The binder covered a patch of the Staphylococcus signal transduction protein TRAP made of a stretch of β-strand, an adjacent glutamate-rich helix and an arginine on a neighbouring strand.

Target sequence: MLLSHKDLLYQIEEDGTAVTIYKNNDAKTYTAIEATGELAPHHFCVLNYIKVDMNHSETFEERILSRTAALNDVHGFISLRILRPLDPQNHYVVISLWDDRKSFEVWQDSKQPLNYHNQCHGVMDNDIVNSDLSYNIKFDTK

Starting nanobody (VHH): QVQLVESGGGLVQAGGSLRLSCAASGSISSFNRMGWYRQAPGKQRELVAAIYGDGITRYADSVKGRFTLSRDNAKNTVYLQMNSLKPEDTAVYYCNVSRRGSYWGQGTQVTVSS

Predicted starting complex, target first:
Amino acid sequence: MLLSHKDLLYQIEEDGTAVTIYKNNDAKTYTAIEATGELAPHHFCVLNYIKVDMNHSETFEERILSRTAALNDVHGFISLRILRPLDPQNHYVVISLWDDRKSFEVWQDSKQPLNYHNQCHGVMDNDIVNSDLSYNIKFDTK
Amino acid sequence: QVQLVESGGGLVQAGGSLRLSCAASGSISSFNRMGWYRQAPGKQRELVAAIYGDGITRYADSVKGRFTLSRDNAKNTVYLQMNSLKPEDTAVYYCNVSRRGSYWGQGTQVTVSS
């Protein structure tokens, strides 16, 4: 799947549970520990890069995986990938695909439990997630 | 669709061992996660052990060192070897698979008598 907006080019390739994300010429490899729905063009895509303390990766995975089912009922949600980095020093990546930016923003502003988890700042302790090194990237692919 | 066939549950005395099996329809190398959950009466279902596509295995803290998850890719089967069983391990054990959705077995009862 190709994700581009103006001068930024991201390419996402899936091969079974292996996922490669290209940012320009830099490639990083992941294992999808959760997958729901299909990645498709002409949608709004959010990449959440979450810096997880290597000593707490099991706790992080337990917490995020326990909350993913709630997204299935959210208006405008299409698909999810939770990516464990092959190199444990790299970020976890959460890919979420939405009908449009407005659908994502309505969910993000809600008080539903999973939106804290996807933002990583309000749900996870700073001994599990480093919020200063975590970020997100949003693409309007329409 | 993924079909799951569980076996190996039963009654055992504390300190004993059991081996659970879960055979899946289809190649388990394509699964995001395959493993075991358990649920005791009046409690929430909890993860016991899981193996992921990259070969990493995760265990609940309460079973680390006692339980071992393994897989046979040729038979598309995962096994849970449960040693040093305790009465608090008594629960219904469910095979679970994640592959573009979540699939569950019917459950097998494990009862550990004191």

Residues are numbered sequentially along each chain, not by an antibody scheme. All structures and effects on binding were computed, not measured. Every mutation was in the binder, and each trial was compared with the best design up to then, called the parent sequence.

## Trial 1: F31->E + N32->D + D54->Q

In CDR1, F31 grazed target T17 and N32 hydrogen-bonded to the backbone of target A32. In CDR2, D54 hydrogen-bonded to target T31 and formed a salt bridge with target R84. In silico, the mutations sharply lowered affinity. No reliable binding mode emerged. Added negative charge near an acidic surface or the lost bridge could have been responsible.

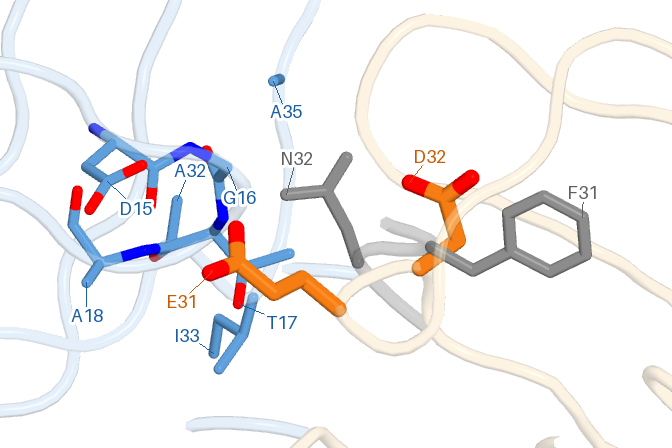
N32->D and F31->E overlaid on the parent pose near target T17 and A32, with old side chains gray, new ones orange and target residues blue. Here and below, any dashes link polar atoms that lie close in one sampled model; the text counts only contacts that most of the models share.

## Trial 2: S98->N

S98, in CDR3, hydrogen-bonded to target E34. Replacing it greatly boosted predicted binding, and N98 was carried forward. The asparagine lay against E34 and hydrogen-bonded to the backbone of target A35, probably because its longer side chain could reach the strand.

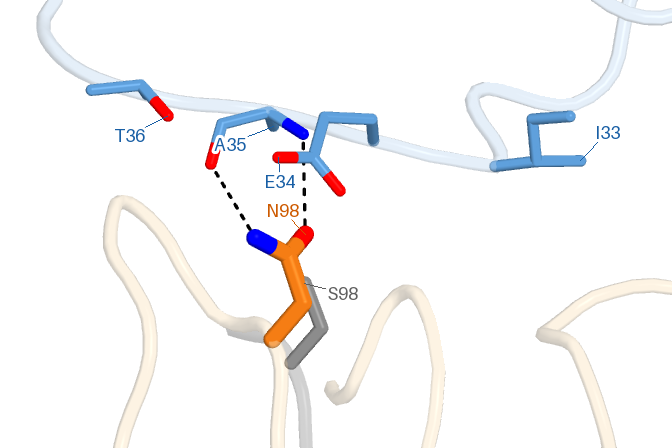
S98->N beside target E34 and A35.

## Trial 3: R58->Y

R58, in CDR2, formed salt bridges with target E58 and E61, though it also lay near the like-charged target R84. Modelled binding after the mutation was much reduced. Tyrosine still rested on E58 but could not pair with the acids, suggesting that the positive charge was worth its proximity to R84.

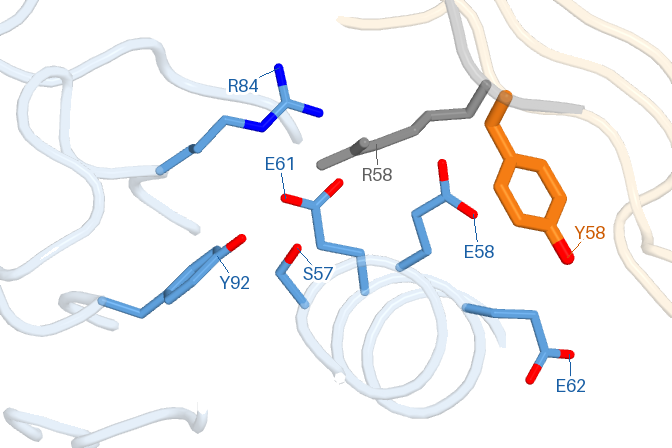
R58->Y with target E58, E61 and R84.

## Trial 4: D54->H

D54 sat against target T31, hydrogen-bonding to it and pairing with target R84. The histidine variant was predicted to be a far weaker binder. It had no dependable placement on the target, plausibly because a bulkier, mostly neutral ring could not replace the carboxylate.

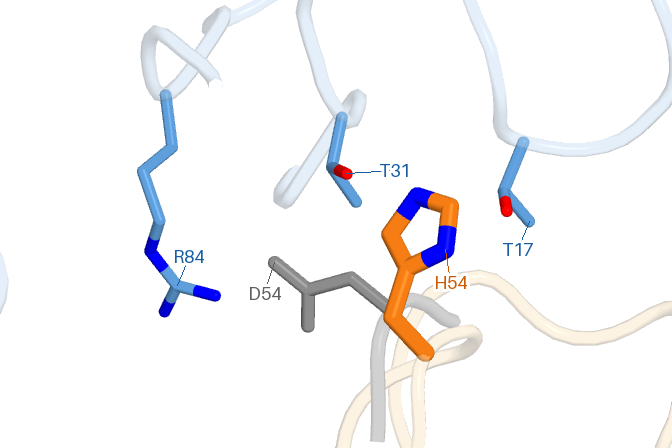
D54->H overlaid on the parent pose near target T31 and R84.

## Trial 5: R100->G

R100, in CDR3, bridged to target E14 and E38 but pressed against the positive target R81. Predicted binding with glycine was better than that of the parent sequence, and G100 was kept. Its backbone hydrogen-bonded to those of target A35 and G37, while binder R58 and D61 gained contacts on the helix. Relief from repulsion and a closer backbone approach apparently outweighed the lost salt bridges.

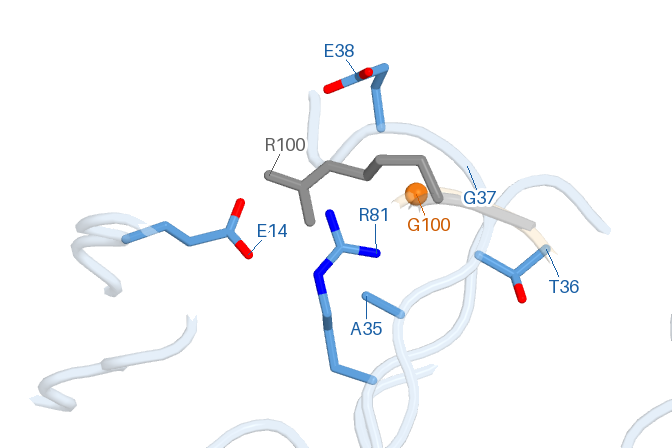
R100->G with target E14, A35, G37, E38 and R81.

## Trial 6: N98->S

N98 now lay against target E34 and hydrogen-bonded to it and to the A35 backbone. Relative to the parent sequence, restoring serine lowered computed affinity steeply. S98 kept the bond to E34 but not to A35, and binder R58 and D61 lost some helix contacts. The asparagine's reach seemed to matter with either residue tried at position 100.

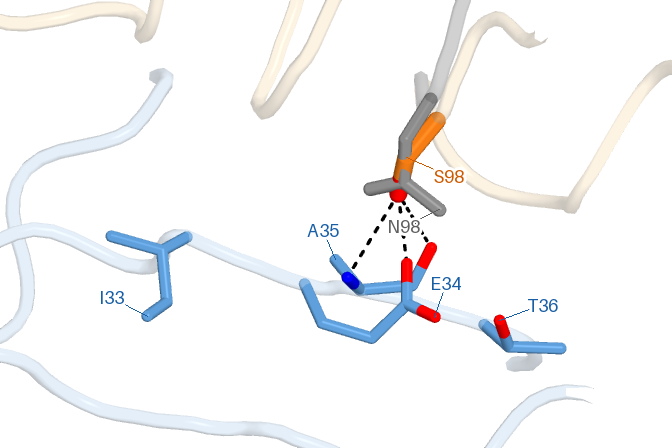
N98->S beside target E34 and A35.

## Trial 7: R33->K + Y59->D + G101->S

R33, in CDR1, paired with target E34, hydrogen-bonded to the I33 backbone and leaned on L65. Y59 (CDR2) made a backbone hydrogen bond to target E58, and G101 (CDR3) bonded backbone to backbone with target A35. In silico, the combination weakened binding severely.

K33 retained E34 and L65 but lost the I33 bond, D59 kept its bond, and S101 only skimmed target A35 and T36. Binder Y52, D54 and R58 also lost contacts, although N98 gained one. Lysine's poorer hydrogen-bonding range and a new acid near the acidic helix were both possible causes.

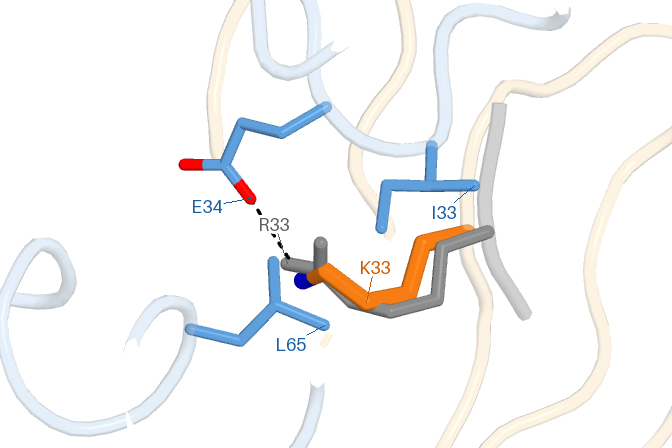
R33->K with target I33, E34 and L65.

## Trial 8: R33->H

R33 linked target I33 and E34 on the strand with L65 on the helix. Histidine here greatly reduced predicted binding. The complex could not be modelled with confidence, probably because histidine lacks arginine's length and dependable charge.

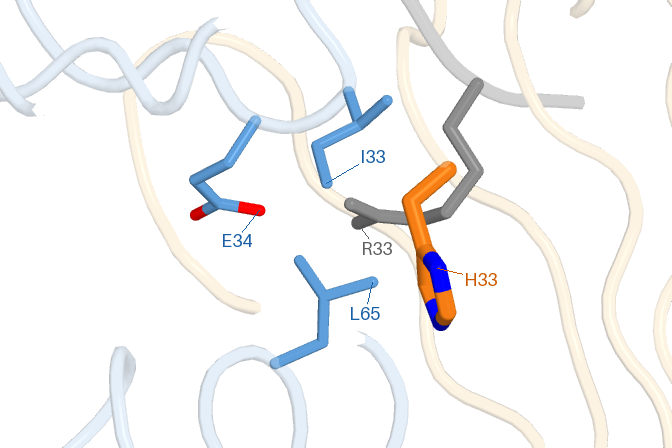
R33->H near target I33, E34 and L65.

## Trial 9: R33->Y

The same arginine, paired with target E34, was replaced by a larger aromatic residue. Computed binding after this mutation fell a long way. Again no convincing arrangement was found. A ring might cover target L65, but it could supply no salt bridge to E34.

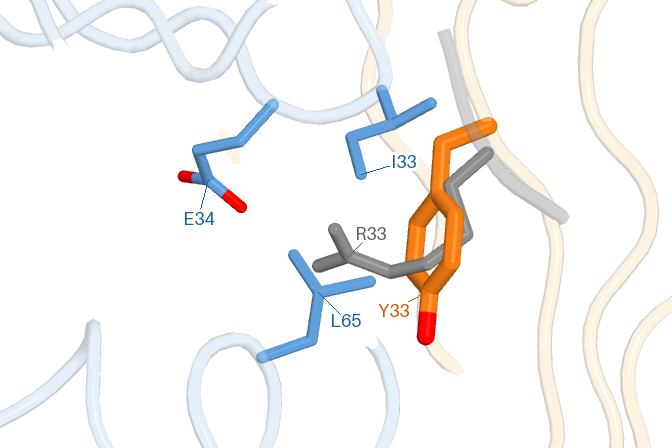
R33->Y overlaid on the parent pose near target I33, E34 and L65.

## Trial 10: D54->N

This mutation preserved the size of D54, the partner of target T31 and R84, while removing its charge. The variant was modelled as a much weaker binder. Its position on the target was uncertain. Since asparagine can still hydrogen-bond, the result pointed to the charge pairing with R84.

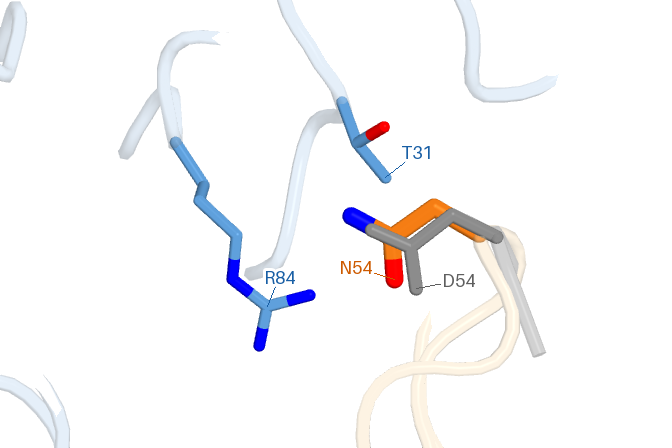
D54->N overlaid on the parent pose near target T31 and R84.

## Trial 11: Y52->F + T57->I + G101->N

In CDR2, Y52 rested on target I33, L65 and R84, while T57 had no consistent contact. G101 bonded to the target A35 backbone. Predicted binding surpassed that of the parent sequence, and all three mutations were carried forward.

F52 kept the same partners, I57 brushed target E58, and N101 gave up the backbone bond for light contact with A35 and T36. Binder N32 settled against A35, and N98 gained a hydrogen bond to T36. Dropping a hydroxyl may have suited the largely nonpolar I33/L65 patch, but no mutation could be credited individually.

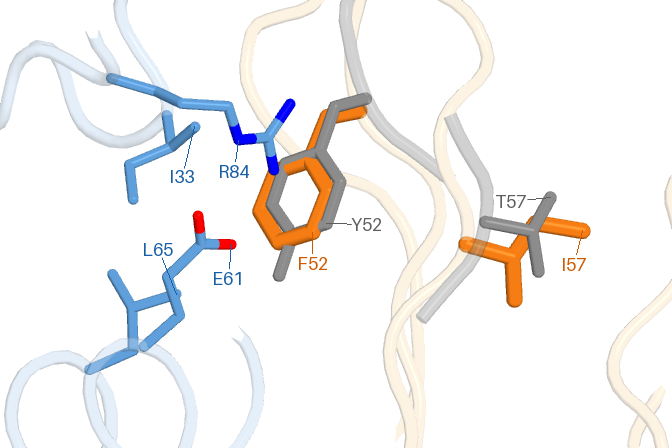
Y52->F and T57->I with target I33, E61, L65 and R84.

## Trial 12: D54->L

D54 still engaged target T31 and R84 in the new parent sequence. Against that baseline, leucine cut expected affinity drastically. No trustworthy complex resulted. Like histidine and asparagine, it offered R84 no negative charge, and it could not hydrogen-bond to T31 either.

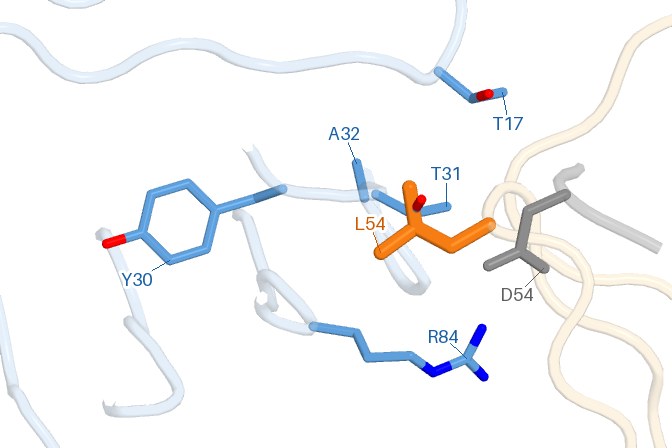
D54->L overlaid on the parent pose near target T31 and R84.

## Trial 13: G53->S + I56->Q + R58->Y

Within CDR2, G53 grazed target T17 and I56 lay on target R84. R58 hydrogen-bonded to target S57, rested on E58 and paired with E61. In silico, these mutations lowered affinity.

S53 gained a hydrogen bond to T17, but Q56 made only slight contact with R84, and Y58 lay on target E58 and E62 without a salt bridge. Binder N32, D54 and Y59 lost contacts too. Trial 3 made R58->Y a likely contributor.

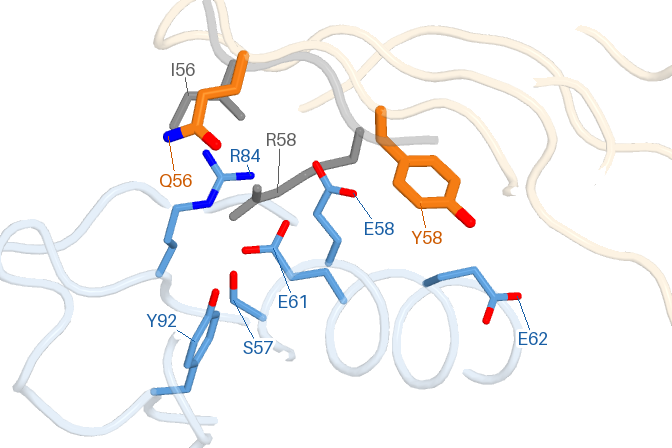
R58->Y and I56->Q with target S57, E58, E61, E62 and R84.

## Trial 14: N32->R + I56->S + N98->S

N32 touched target A32 and A35, I56 covered target R84, and N98 hydrogen-bonded to target E34, A35 and T36. Together the mutations reduced modelled binding heavily. No credible binding mode remained. N98->S had been costly alone, so the effects of the other two stayed unknown.

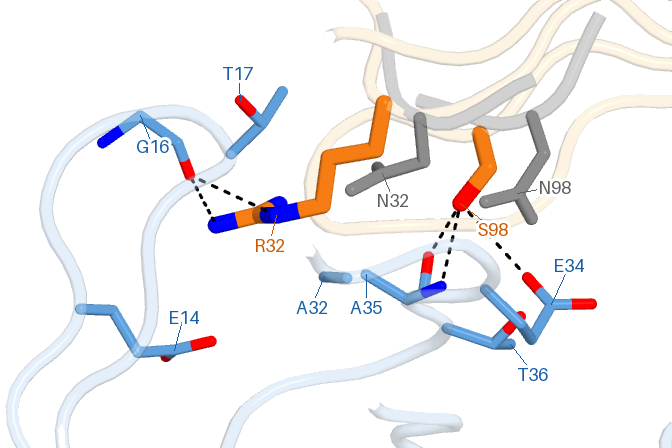
N32->R and N98->S near target A32, E34, A35 and T36.

## Trial 15: R99->I

R99, in CDR3, only just reached target A35. Predicted binding after the mutation was essentially unchanged, and the parent sequence was retained. I99 made no lasting contact, suggesting that this side chain contributed little. Binder N98 lost its bond to T36 and G100 its bond to A35, and the contacts did not explain why this cost nothing evident.

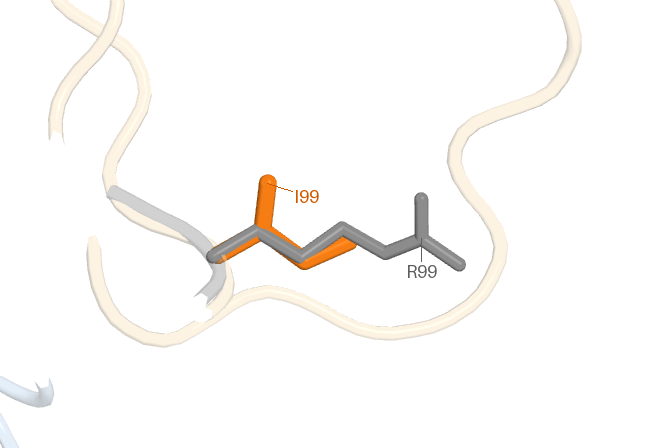
R99->I, with no target residue close enough to be drawn.

## Trial 16: R58->Y + Y59->F + N98->R

R58 engaged target S57, E58 and E61, Y59 made a backbone hydrogen bond to E58, and N98 held target E34 to T36. The variant was predicted to bind far more weakly. It could not be placed reliably. Giving up R58 and N98 probably disturbed the helix and strand contacts at once, although the mutations were not separated.

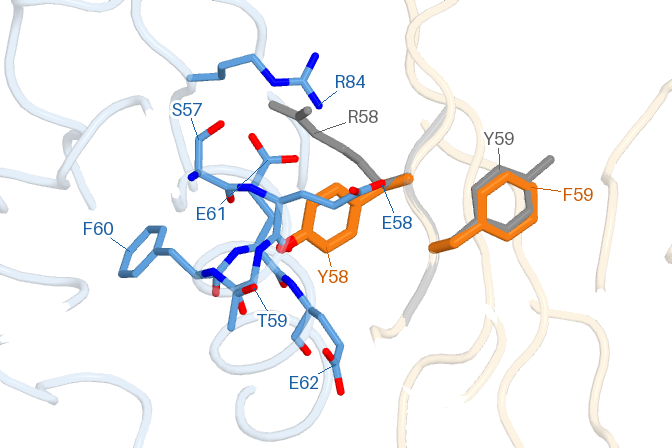
R58->Y and Y59->F overlaid on the parent pose near target S57, E58, E61 and E62.

## The final design

The best design came from trial 11 and carried Y52->F + T57->I + S98->N + R100->G + G101->N. It had a confidently modelled interface and was predicted to bind far better than the start.

Final sequence: QVQLVESGGGLVQAGGSLRLSCAASGSISSFNRMGWYRQAPGKQRELVAAIFGDGIIRYADSVKGRFTLSRDNAKNTVYLQMNSLKPEDTAVYYCNVNRGNSYWGQGTQVTVSS

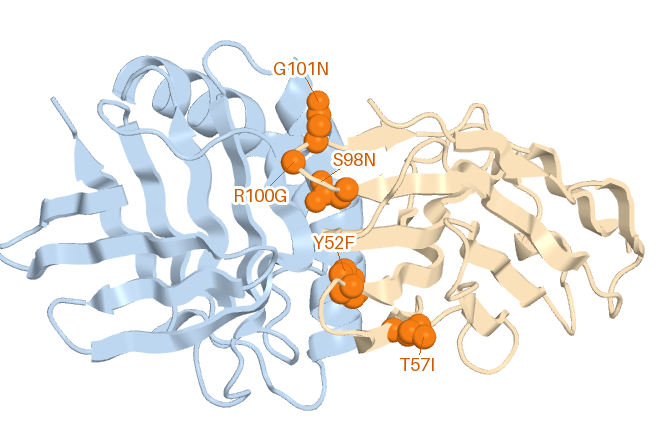
The final complex, with the target pale blue, the binder pale orange and side chains that differ from the start as orange spheres.

## What the target wants

The predictions favored three charged binder residues: aspartate at 54 for target R84 and T31, arginine at 33 for target E34 and the I33 backbone, and arginine at 58 for target E58 and E61. Along target residues 34 to 37, they favored asparagine at 98 and glycine at 100, which both reached the target backbone.

An aromatic residue at 52 covered target I33 and L65, and I56 lay on R84, though neither was tested alone. Framework residues Y37, L47, A60, D61 and K64 also met the helix but were never varied. Position 99 tolerated isoleucine.

The predictions argued against neutral residues at 54, aromatic replacements at 33 or 58, serine at 98, and arginine at 100 beside target R81.